# Side-chain chemistry at a nanobody interface with Francisella acyl-CoA thioesterase

A surface that mixes charged and nonpolar groups poses a double problem: a binder must cover the hydrocarbon while finding partners for any charges it shields from water. The site considered here, on an acyl-CoA thioesterase from Francisella, is such a surface, with glutamate-rich helical segments lying beside a strand. All structures and outcomes below are computed rather than measured, and real binding may differ.

Target sequence: MYSKKVNIDPKHIDCQNILDNIHYPYYYELVRHEHFAGFGKTVEELTEQGINAVLLDEHIKFKKPITAGEVEITNKFTRLSKVKFVADQEIKVDGKVVSTNRCEITCIPAQGGRPFFPEYLESFIEY

Starting nanobody (VHH) sequence: QVQLVESGGGLVQSGDSLRLSCTASGRTLRAFGMGWYRQAPGKRRELVADILLFGTERYADSVKGRFTISRDNTKDTVYLQMNSLKPEDTAVYYCNAYFLGRFQSYWGKGTQVTVSS

The predicted pose of the binder on its target:
């Protein structure tokens, strides 16, 4: 399971001393994108090569509030179909899951065209 | 508005070392990725090395084992230690920083590295 320890920026903590819901996608994105880059190419590099990695769906659940401090964020990629893959993510505090996120992702040629799954990802993102 | 300030280039002999540094400023969020590209005359700009926020390092095959990238997240500063330099490493080296949420890259003005034989 891919996992990173992440410090919550105090500027993202609201007056109730909890992480504002608007910022959850940012922290999930940091960990998801770094995991993806470890397969050889960043999302930015794919874009420069004419391939757009597109987030089709994102479903965040807010189970318990997050206060300032260090959290653990996990990421798992699974191939969903011929053209789609998913990221399943959790935020953990002291080993307990306090939020979950599920993203559906596909790739599309930047010039237009049908969704596809890049071949170089086949050994990293499996059914 | 992000500014990248590079330093450390110069003229050296084959086998020598140089250390490049680059600091990103002008954003409240930290850069997701920072690194170095280079461009020799008549060639495309190519990735030399980069390092991501949680320490993932990437290197061009031509520099693996000779160059080491590192990053100080508290200062948004990236360093490239270039050892065992070869004439083939002669290029303008550009700092790159990229931030999530906007999918935007920012580039330094470049610093010349010249390696004589």
């Amino acid at each position: 399971m891919y996992s990173k320890k992440v410090n919550i920026d105090p500027k993202h903590i609201d007056c109730q001393n909890i992480l504002d819901n608007i910022h959850y996608p940012y922290y999930y994105e940091l960990v998801r994108h770094e995991h993806f880059a470890g397969f050889g190419k960043t999302v930015e590099e794919l874009t420069e090569q004419g391939i757009n990695a597109v987030l089709l769906d994102e479903h965040i659940k807010f189970k318990k509030p997050i206060t300032a401090g260090e959290v653990e964020i996990t990421n798992k990629f699974t191939r969903l179909s011929k053209v789609k893959f998913v990221a399943d993510q959790e935020i953990k505090v002291d080993g307990k899951v306090v939020s979950t996120n599920r993203c559906e992702i596909t790739c599309i040629p930047a010039q237009g065209g049908r969704p596809f799954f890049p071949e170089y990802l086949e050994s990293f993102i499996e059914y | 508005q992000v500014q990248l300030v590079e330093s450390g280039g110069g003229l050296v002999q084959s086998g020598d070392s140089l250390r490049l540094s680059c600091t990103a400023s002008g954003r409240t969020l930290r850069a997701f990725g920072m690194g170095w590209y280079r461009q020799a005359p008549g060639k495309r700009r190519e990735l030399v090395a980069d390092i991501l926020l949680f320490g993932t390092e990437r290197y061009a095959d031509s520099v693996k084992g000779r160059f080491t990238i590192s990053r100080d997240n508290t200062k948004d500063t990236v360093y490239l230690q270039m050892n065992s330099l070869k004439p083939e490493d002669t290029a303008v080296y550009y700092c790159n920083a990229y931030f999530l949420g906007r999918f935007q890259s920012y580039w330094g003005k470049g610093t010349q590295v010249t390696v004589s034989s």

Numbering is sequential along each chain and follows no antibody scheme. Substitutions always refer to the binder.

All three binding loops meet the target at the start. CDR1 lies against target Tyr26, Leu30, His33 and Glu34, and CDR3 against Glu29, Leu30 and His33. CDR2 gathers around target Glu34 and extends to Lys4, Val6 and Glu45.

## CDR2 and the neighbouring loops

The mutant L52F, in CDR2, is predicted to bind better than the starting design. Leucine touches only target Glu34, whereas phenylalanine also reaches Ala37 and Thr42, and binder Tyr98 now meets Thr42 too. The broader packing probably outweighs a new approach of like charges, binder Asp50 and target Glu45. This mutant becomes the running best.

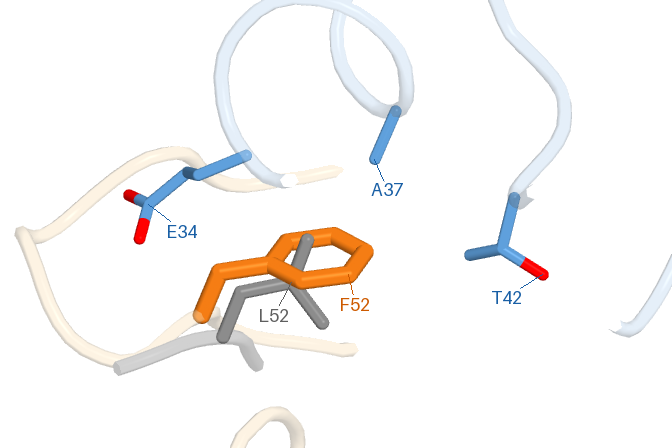
L52F, with the old side chain in gray, the new one in orange, and target Glu34, Ala37 and Thr42 in blue. In every panel, a dashed line is a polar contact in that particular model; a bond that most other predictions lack is treated as absent in the text.

Adding A31P in CDR1 with Y98F and F103R in CDR3 is predicted to stabilize the complex. Position 31 has no persistent target contact either way, position 98 loses target Thr42, and Arg103 only grazes target Glu48. The backbone of binder Gly101 gains a hydrogen bond to target Glu44. Arginine may suit this acidic surface, but no substitution can be credited individually. All three are carried forward.

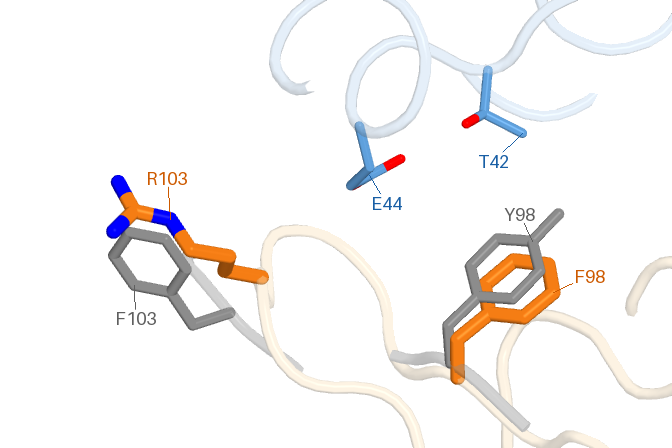
Y98F and F103R with target Thr42 and Glu44.

## CDR2 between helix and strand

Together, L53E and F54M in CDR2 and F99Y in CDR3 are predicted to weaken binding greatly. Binder Leu53 rests on target Leu30 and makes a backbone hydrogen bond to Glu34. Glutamate loses both and brings its negative charge near Glu34, suggesting repulsion, while binder Phe32 also leaves Leu30. Met54 keeps the phenylalanine's partners, and position 99 loses only a faint contact with target Glu44.

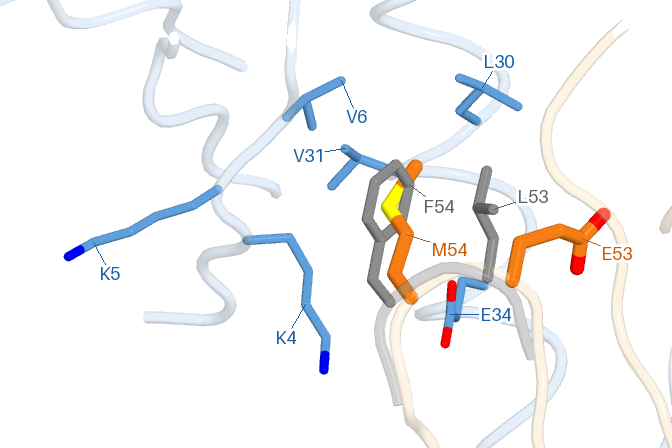
F54M and L53E with target Lys4, Val6, Leu30, Val31 and Glu34.

On its own, F54E is predicted to destabilize the complex severely. Binder Phe54 lies against target Lys4 and Val6 on the strand and Leu30, Val31 and Glu34 on the helix. The mutant cannot be placed reliably, so its contacts are unknown, but a carboxylate would plausibly be costly among nonpolar groups and beside another acid.

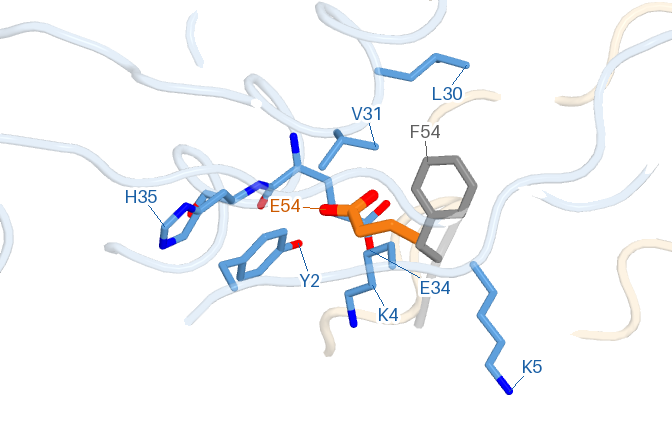
F54E laid onto the earlier design's pose, with target Lys4, Leu30, Val31 and Glu34.

The single mutant F54M is predicted to bind worse than the running best. Methionine retains the same packing partners and the backbone hydrogen bonds to target Lys4 and Glu34, so the contacts do not explain the loss. A flexible chain may fill this space less effectively than a rigid, flat ring.

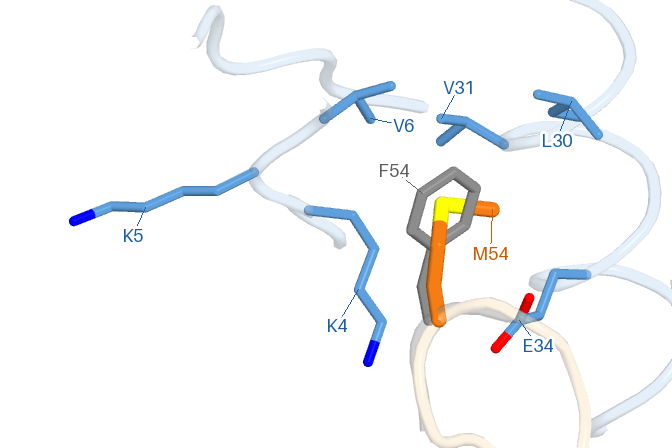
F54M with target Lys4, Val6, Leu30, Val31 and Glu34.

Pairing L53E with F54M is predicted to impair binding sharply. Binder Glu53 again sits near target Glu34, and neither it nor binder Phe32 covers Leu30. Because F54M alone costs less, the extra penalty points to L53E, which trades nonpolar packing for a likely charge repulsion. The running best keeps Leu53 and Phe54.

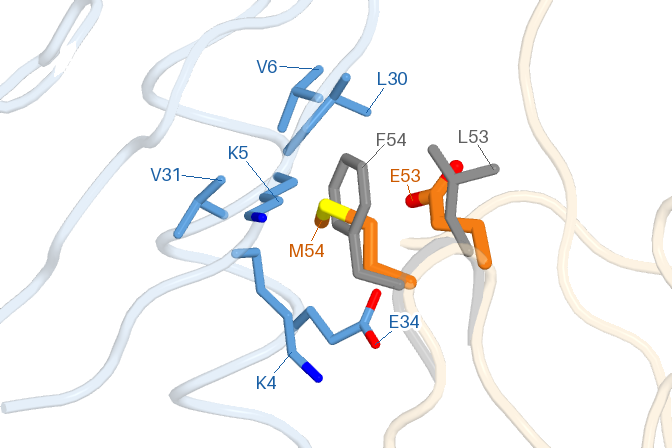
The F54M and L53E pair beside target Lys4, Val6, Leu30 and Glu34.

## CDR1 and the contacts across CDR2 and CDR3

Two CDR1 substitutions, T28N and G33A, are predicted to improve binding. Asn28 forms a hydrogen bond to target Lys11, where threonine had no lasting contact, while binder position 33 stays out of steady contact. CDR3 also adjusts: Phe98 settles against target Glu44, Arg103 gains a salt bridge to target Glu29, and Gly101 loses its bond to Glu44. The gain could come from the new amide, an indirect effect of alanine, or both. The pair joins the running best.

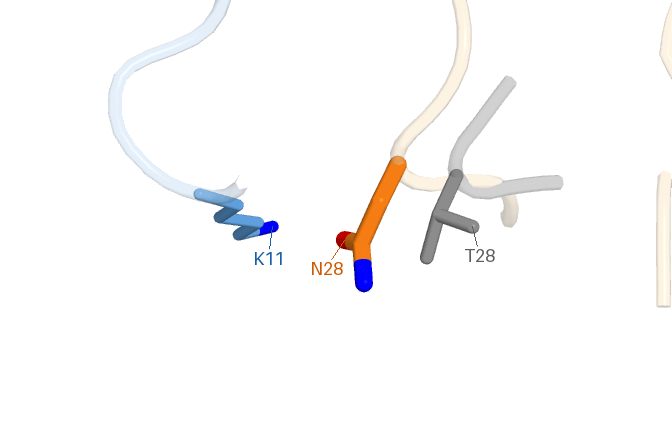
T28N with target Lys11.

With F54L in CDR2 and R103G in CDR3, the nanobody is predicted to bind far worse. Glycine removes the salt bridges from binder Arg103 to target Glu29 and Glu44. Leu54 keeps the ring's partners, but neighbouring Leu53 loses its backbone hydrogen bond to target Glu34. Lost charge pairing and a looser CDR2 fit may both contribute.

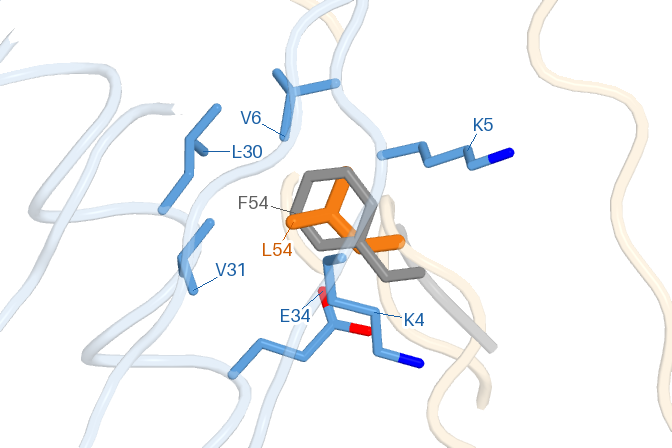
F54L with target Lys4, Val6, Leu30, Val31 and Glu34.

Combining F54D with the CDR3 substitutions F98I and L100V is predicted to destabilize the complex greatly. No dependable pose emerges. In the running best, Phe98 contacts target Glu44, and Leu100 contacts target Glu29, Leu30 and His33. Smaller side chains might fall short of these partners, and aspartate brings charge to the largely nonpolar surroundings of position 54, but the effects cannot be separated.

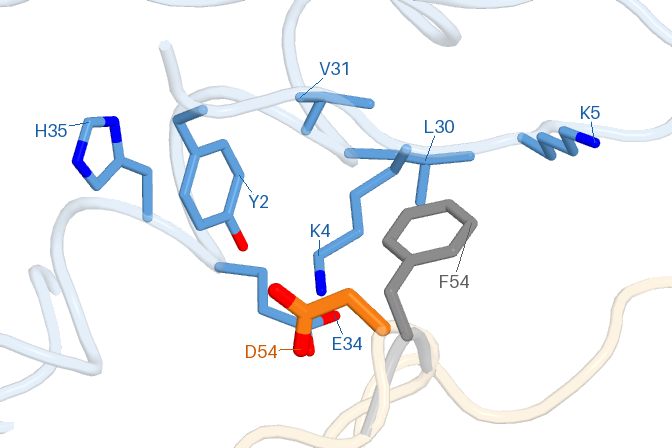
F54D laid onto the earlier design's pose, with target Lys4, Leu30, Val31 and Glu34.

Made alone in the updated running best, F54M is predicted to weaken binding. The backbone hydrogen bonds persist, but methionine now misses target Val6. The loss in both backgrounds suggests that hydrophobicity alone does not replace the ring's shape.

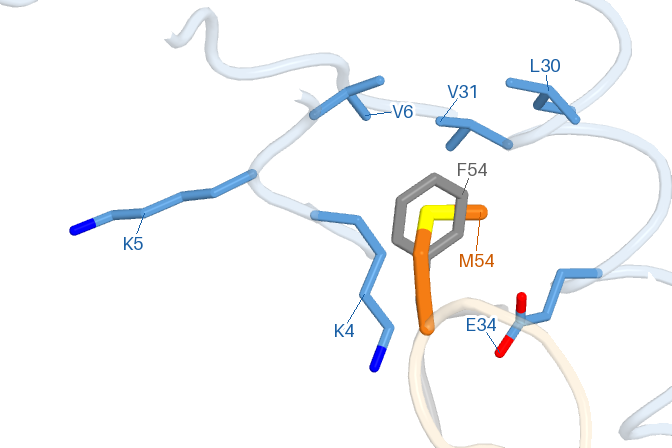
F54M beside target Lys4, Lys5, Val6, Leu30, Val31 and Glu34.

A mutant carrying N28D in CDR1 with T56H and R58L in CDR2 is predicted to bind much worse. Its placement is uncertain, leaving only the old contacts as a guide. Binder Asn28 and Thr56 form hydrogen bonds to target Lys11 and Glu34 respectively, while binder Arg58 bonds to the backbone of target Gly40 and pairs with Glu45. Leucine can do neither of arginine's jobs, and histidine may fit poorly in threonine's place.

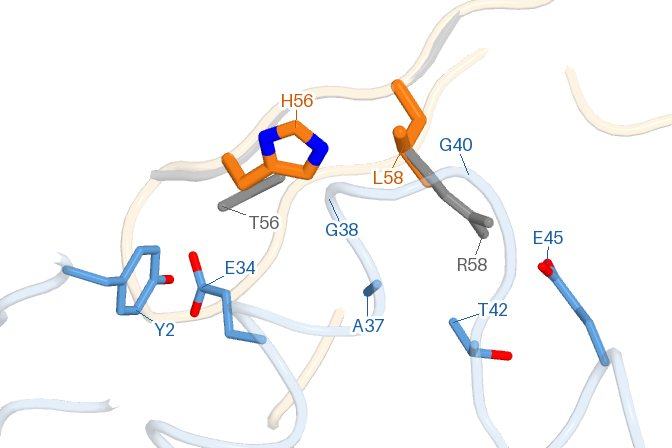
R58L and T56H laid onto the earlier design's pose, with target Glu34, Gly40, Thr42 and Glu45.

The set N28T, F52L and F54L is predicted to impair binding severely. The two reversions give up target Lys11 at position 28 and target Ala37 and Thr42 at position 52. Leu54 keeps its packing partners, yet binder Leu53 loses its bond to target Glu34, and binder Arg103 its bridge to Glu29. A new hydrogen bond from binder Ser105 to target Glu44, and separation of binder Asp50 from target Glu45, apparently do not compensate.

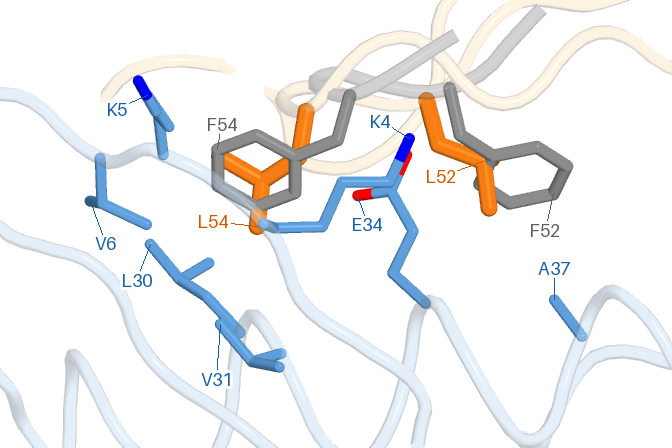
F54L and F52L with target Lys4, Val6, Leu30, Glu34 and Ala37.

In CDR1, N28M is predicted to leave binding about the same. Methionine merely brushes target Lys11, and the hydrogen bond disappears. That bond therefore seems to contribute little, as is common where water competes for polar groups. The running best retains Asn28.

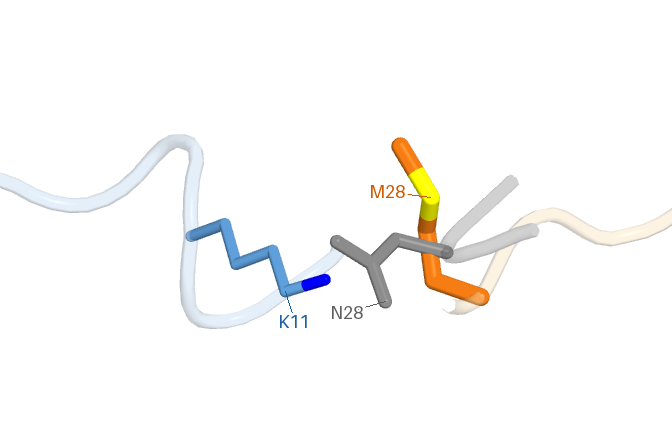
N28M with target Lys11.

Introducing F52L in CDR2 with R103W in CDR3 is predicted to weaken binding greatly. Leu52 falls short of target Ala37 and Thr42, and Trp103 lies against target Val43 and Glu44 in place of arginine's salt bridges. Binder Arg58 loses its bond to target Gly40, although binder Asp50 is no longer near Glu45. The new aromatic packing seems insufficient to offset the combined losses.

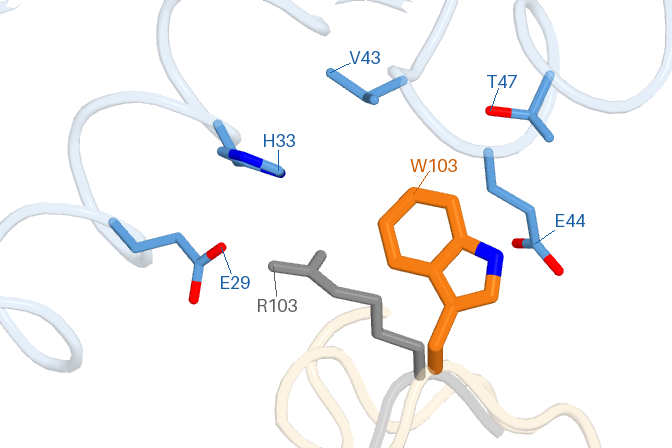
R103W with target Glu29, His33, Val43, Glu44 and Thr47.

## The helical face from target Tyr26 to Glu34

In this background, L53E with F54M is predicted to destabilize the complex strongly. Binder Glu53 only skims target Leu30 and Glu34, lacking leucine's packing and backbone hydrogen bond, and Met54 misses target Val6. No close approach of like charges appears here, so lost packing and the cost of dehydrating glutamate may matter as well as repulsion.

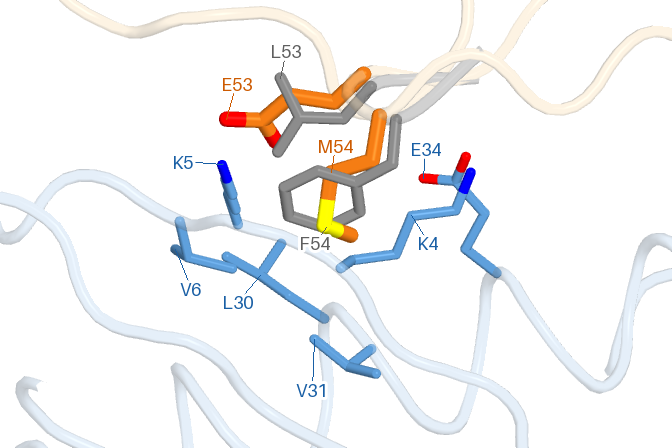
F54M and L53E alongside target Lys4, Val6, Leu30, Val31 and Glu34.

The mutant with N28T, F54L and R103S, one substitution in each loop, is predicted to bind far worse. Thr28 loses target Lys11, Leu54 loses target Val6, and Ser103 offers only a glancing contact with target Glu44 instead of salt bridges. As in the other F54L mutants, binder Leu53 loses its backbone bond to target Glu34. This hints that the ring helps seat CDR2, although F54L is not tested alone.

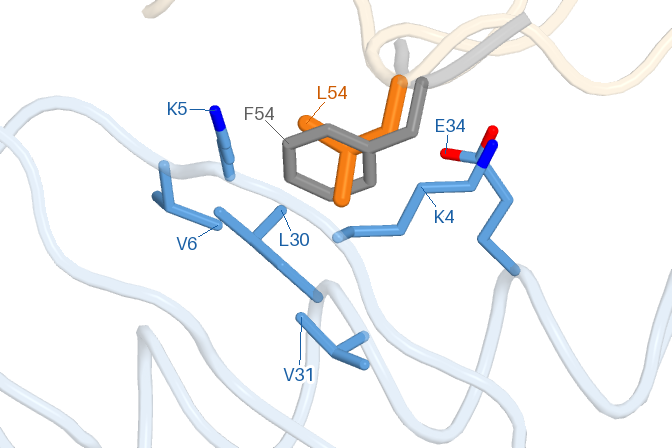
F54L beside target Lys4, Lys5, Val6, Leu30, Val31 and Glu34.

The CDR3 substitution G101P is predicted neither to strengthen nor to weaken binding appreciably. Proline rests against target Tyr26, which glycine scarcely reaches. The added contact brings no evident benefit, perhaps because proline also constrains the backbone, and Gly101 is retained.

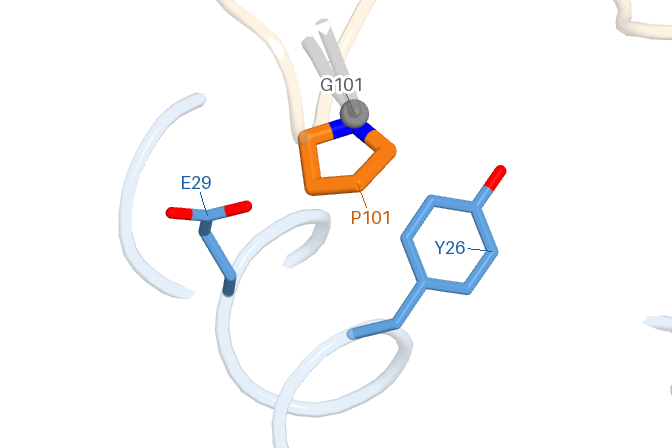
G101P with target Tyr26 and Glu29.

In CDR2, F54Q is predicted to impair binding greatly. Glutamine keeps the backbone hydrogen bonds and packing with target Lys4 and Glu34 but loses Val6, Leu30 and Val31. Binder Leu53 also loses its hold on Leu30 and Glu34. Even an uncharged polar side chain thus appears poorly suited to this patch.

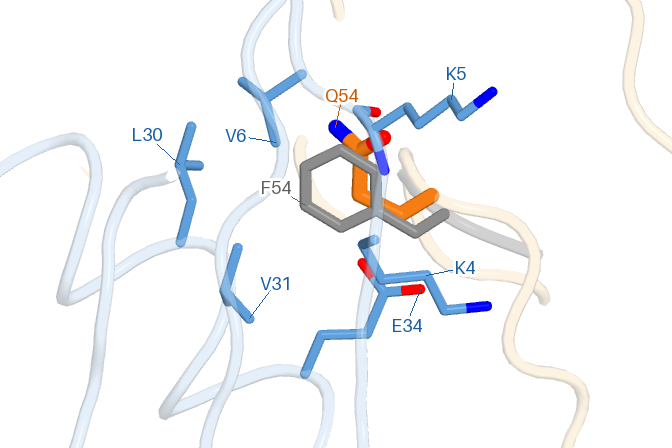
F54Q with target Lys4, Val6, Leu30, Val31 and Glu34.

## The interface as a whole

The best design carries T28N, A31P, G33A, L52F, Y98F and F103R. It is predicted to bind far better than the starting nanobody, and its interface is modelled with confidence.

Final sequence: QVQLVESGGGLVQSGDSLRLSCTASGRNLRPFAMGWYRQAPGKRRELVADIFLFGTERYADSVKGRFTISRDNTKDTVYLQMNSLKPEDTAVYYCNAFFLGRRQSYWGKGTQVTVSS

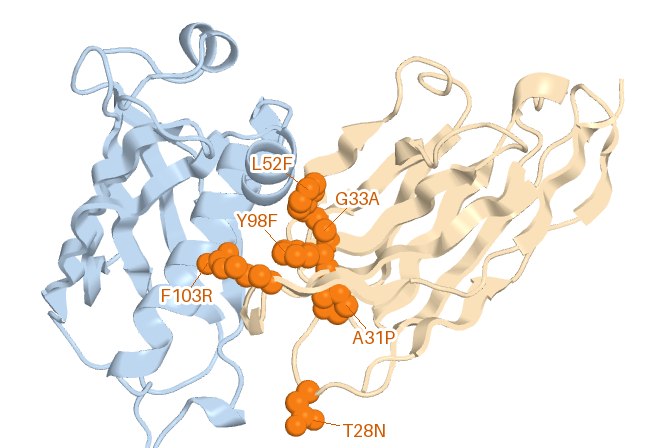
The final complex, with the target in pale blue, the binder in pale orange, and side chains that differ from the start as orange spheres.

The predictions favor a binder whose CDR2 surrounds target Glu34 with hydrogen bonds, from the backbone of residues 53 to 56 and the Thr56 side chain, while covering the nonpolar surface nearby. The clearest preference is for phenylalanine at 54, spanning target Val6, Leu30 and Val31. Methionine there is predicted to weaken binding, and glutamate or glutamine much more so. Nonpolar leucine is favored over glutamate at 53, and phenylalanine over leucine at 52, where it reaches target Ala37 and Thr42.

Around this core, binder Phe32 and Leu100 cover target Leu30 and His33. Binder Arg58 pairs with target Glu45, and binder Arg103 with target Glu29 and Glu44. The predictions favor keeping both arginines, though that evidence comes from combined substitutions. Binder positions 28 and 101 tolerate methionine and proline respectively. The changes to avoid, according to the predictions, are acidic side chains at 53 or 54, loss of the rings at 52 or 54, and probably removal of the positive charges facing the target's glutamates.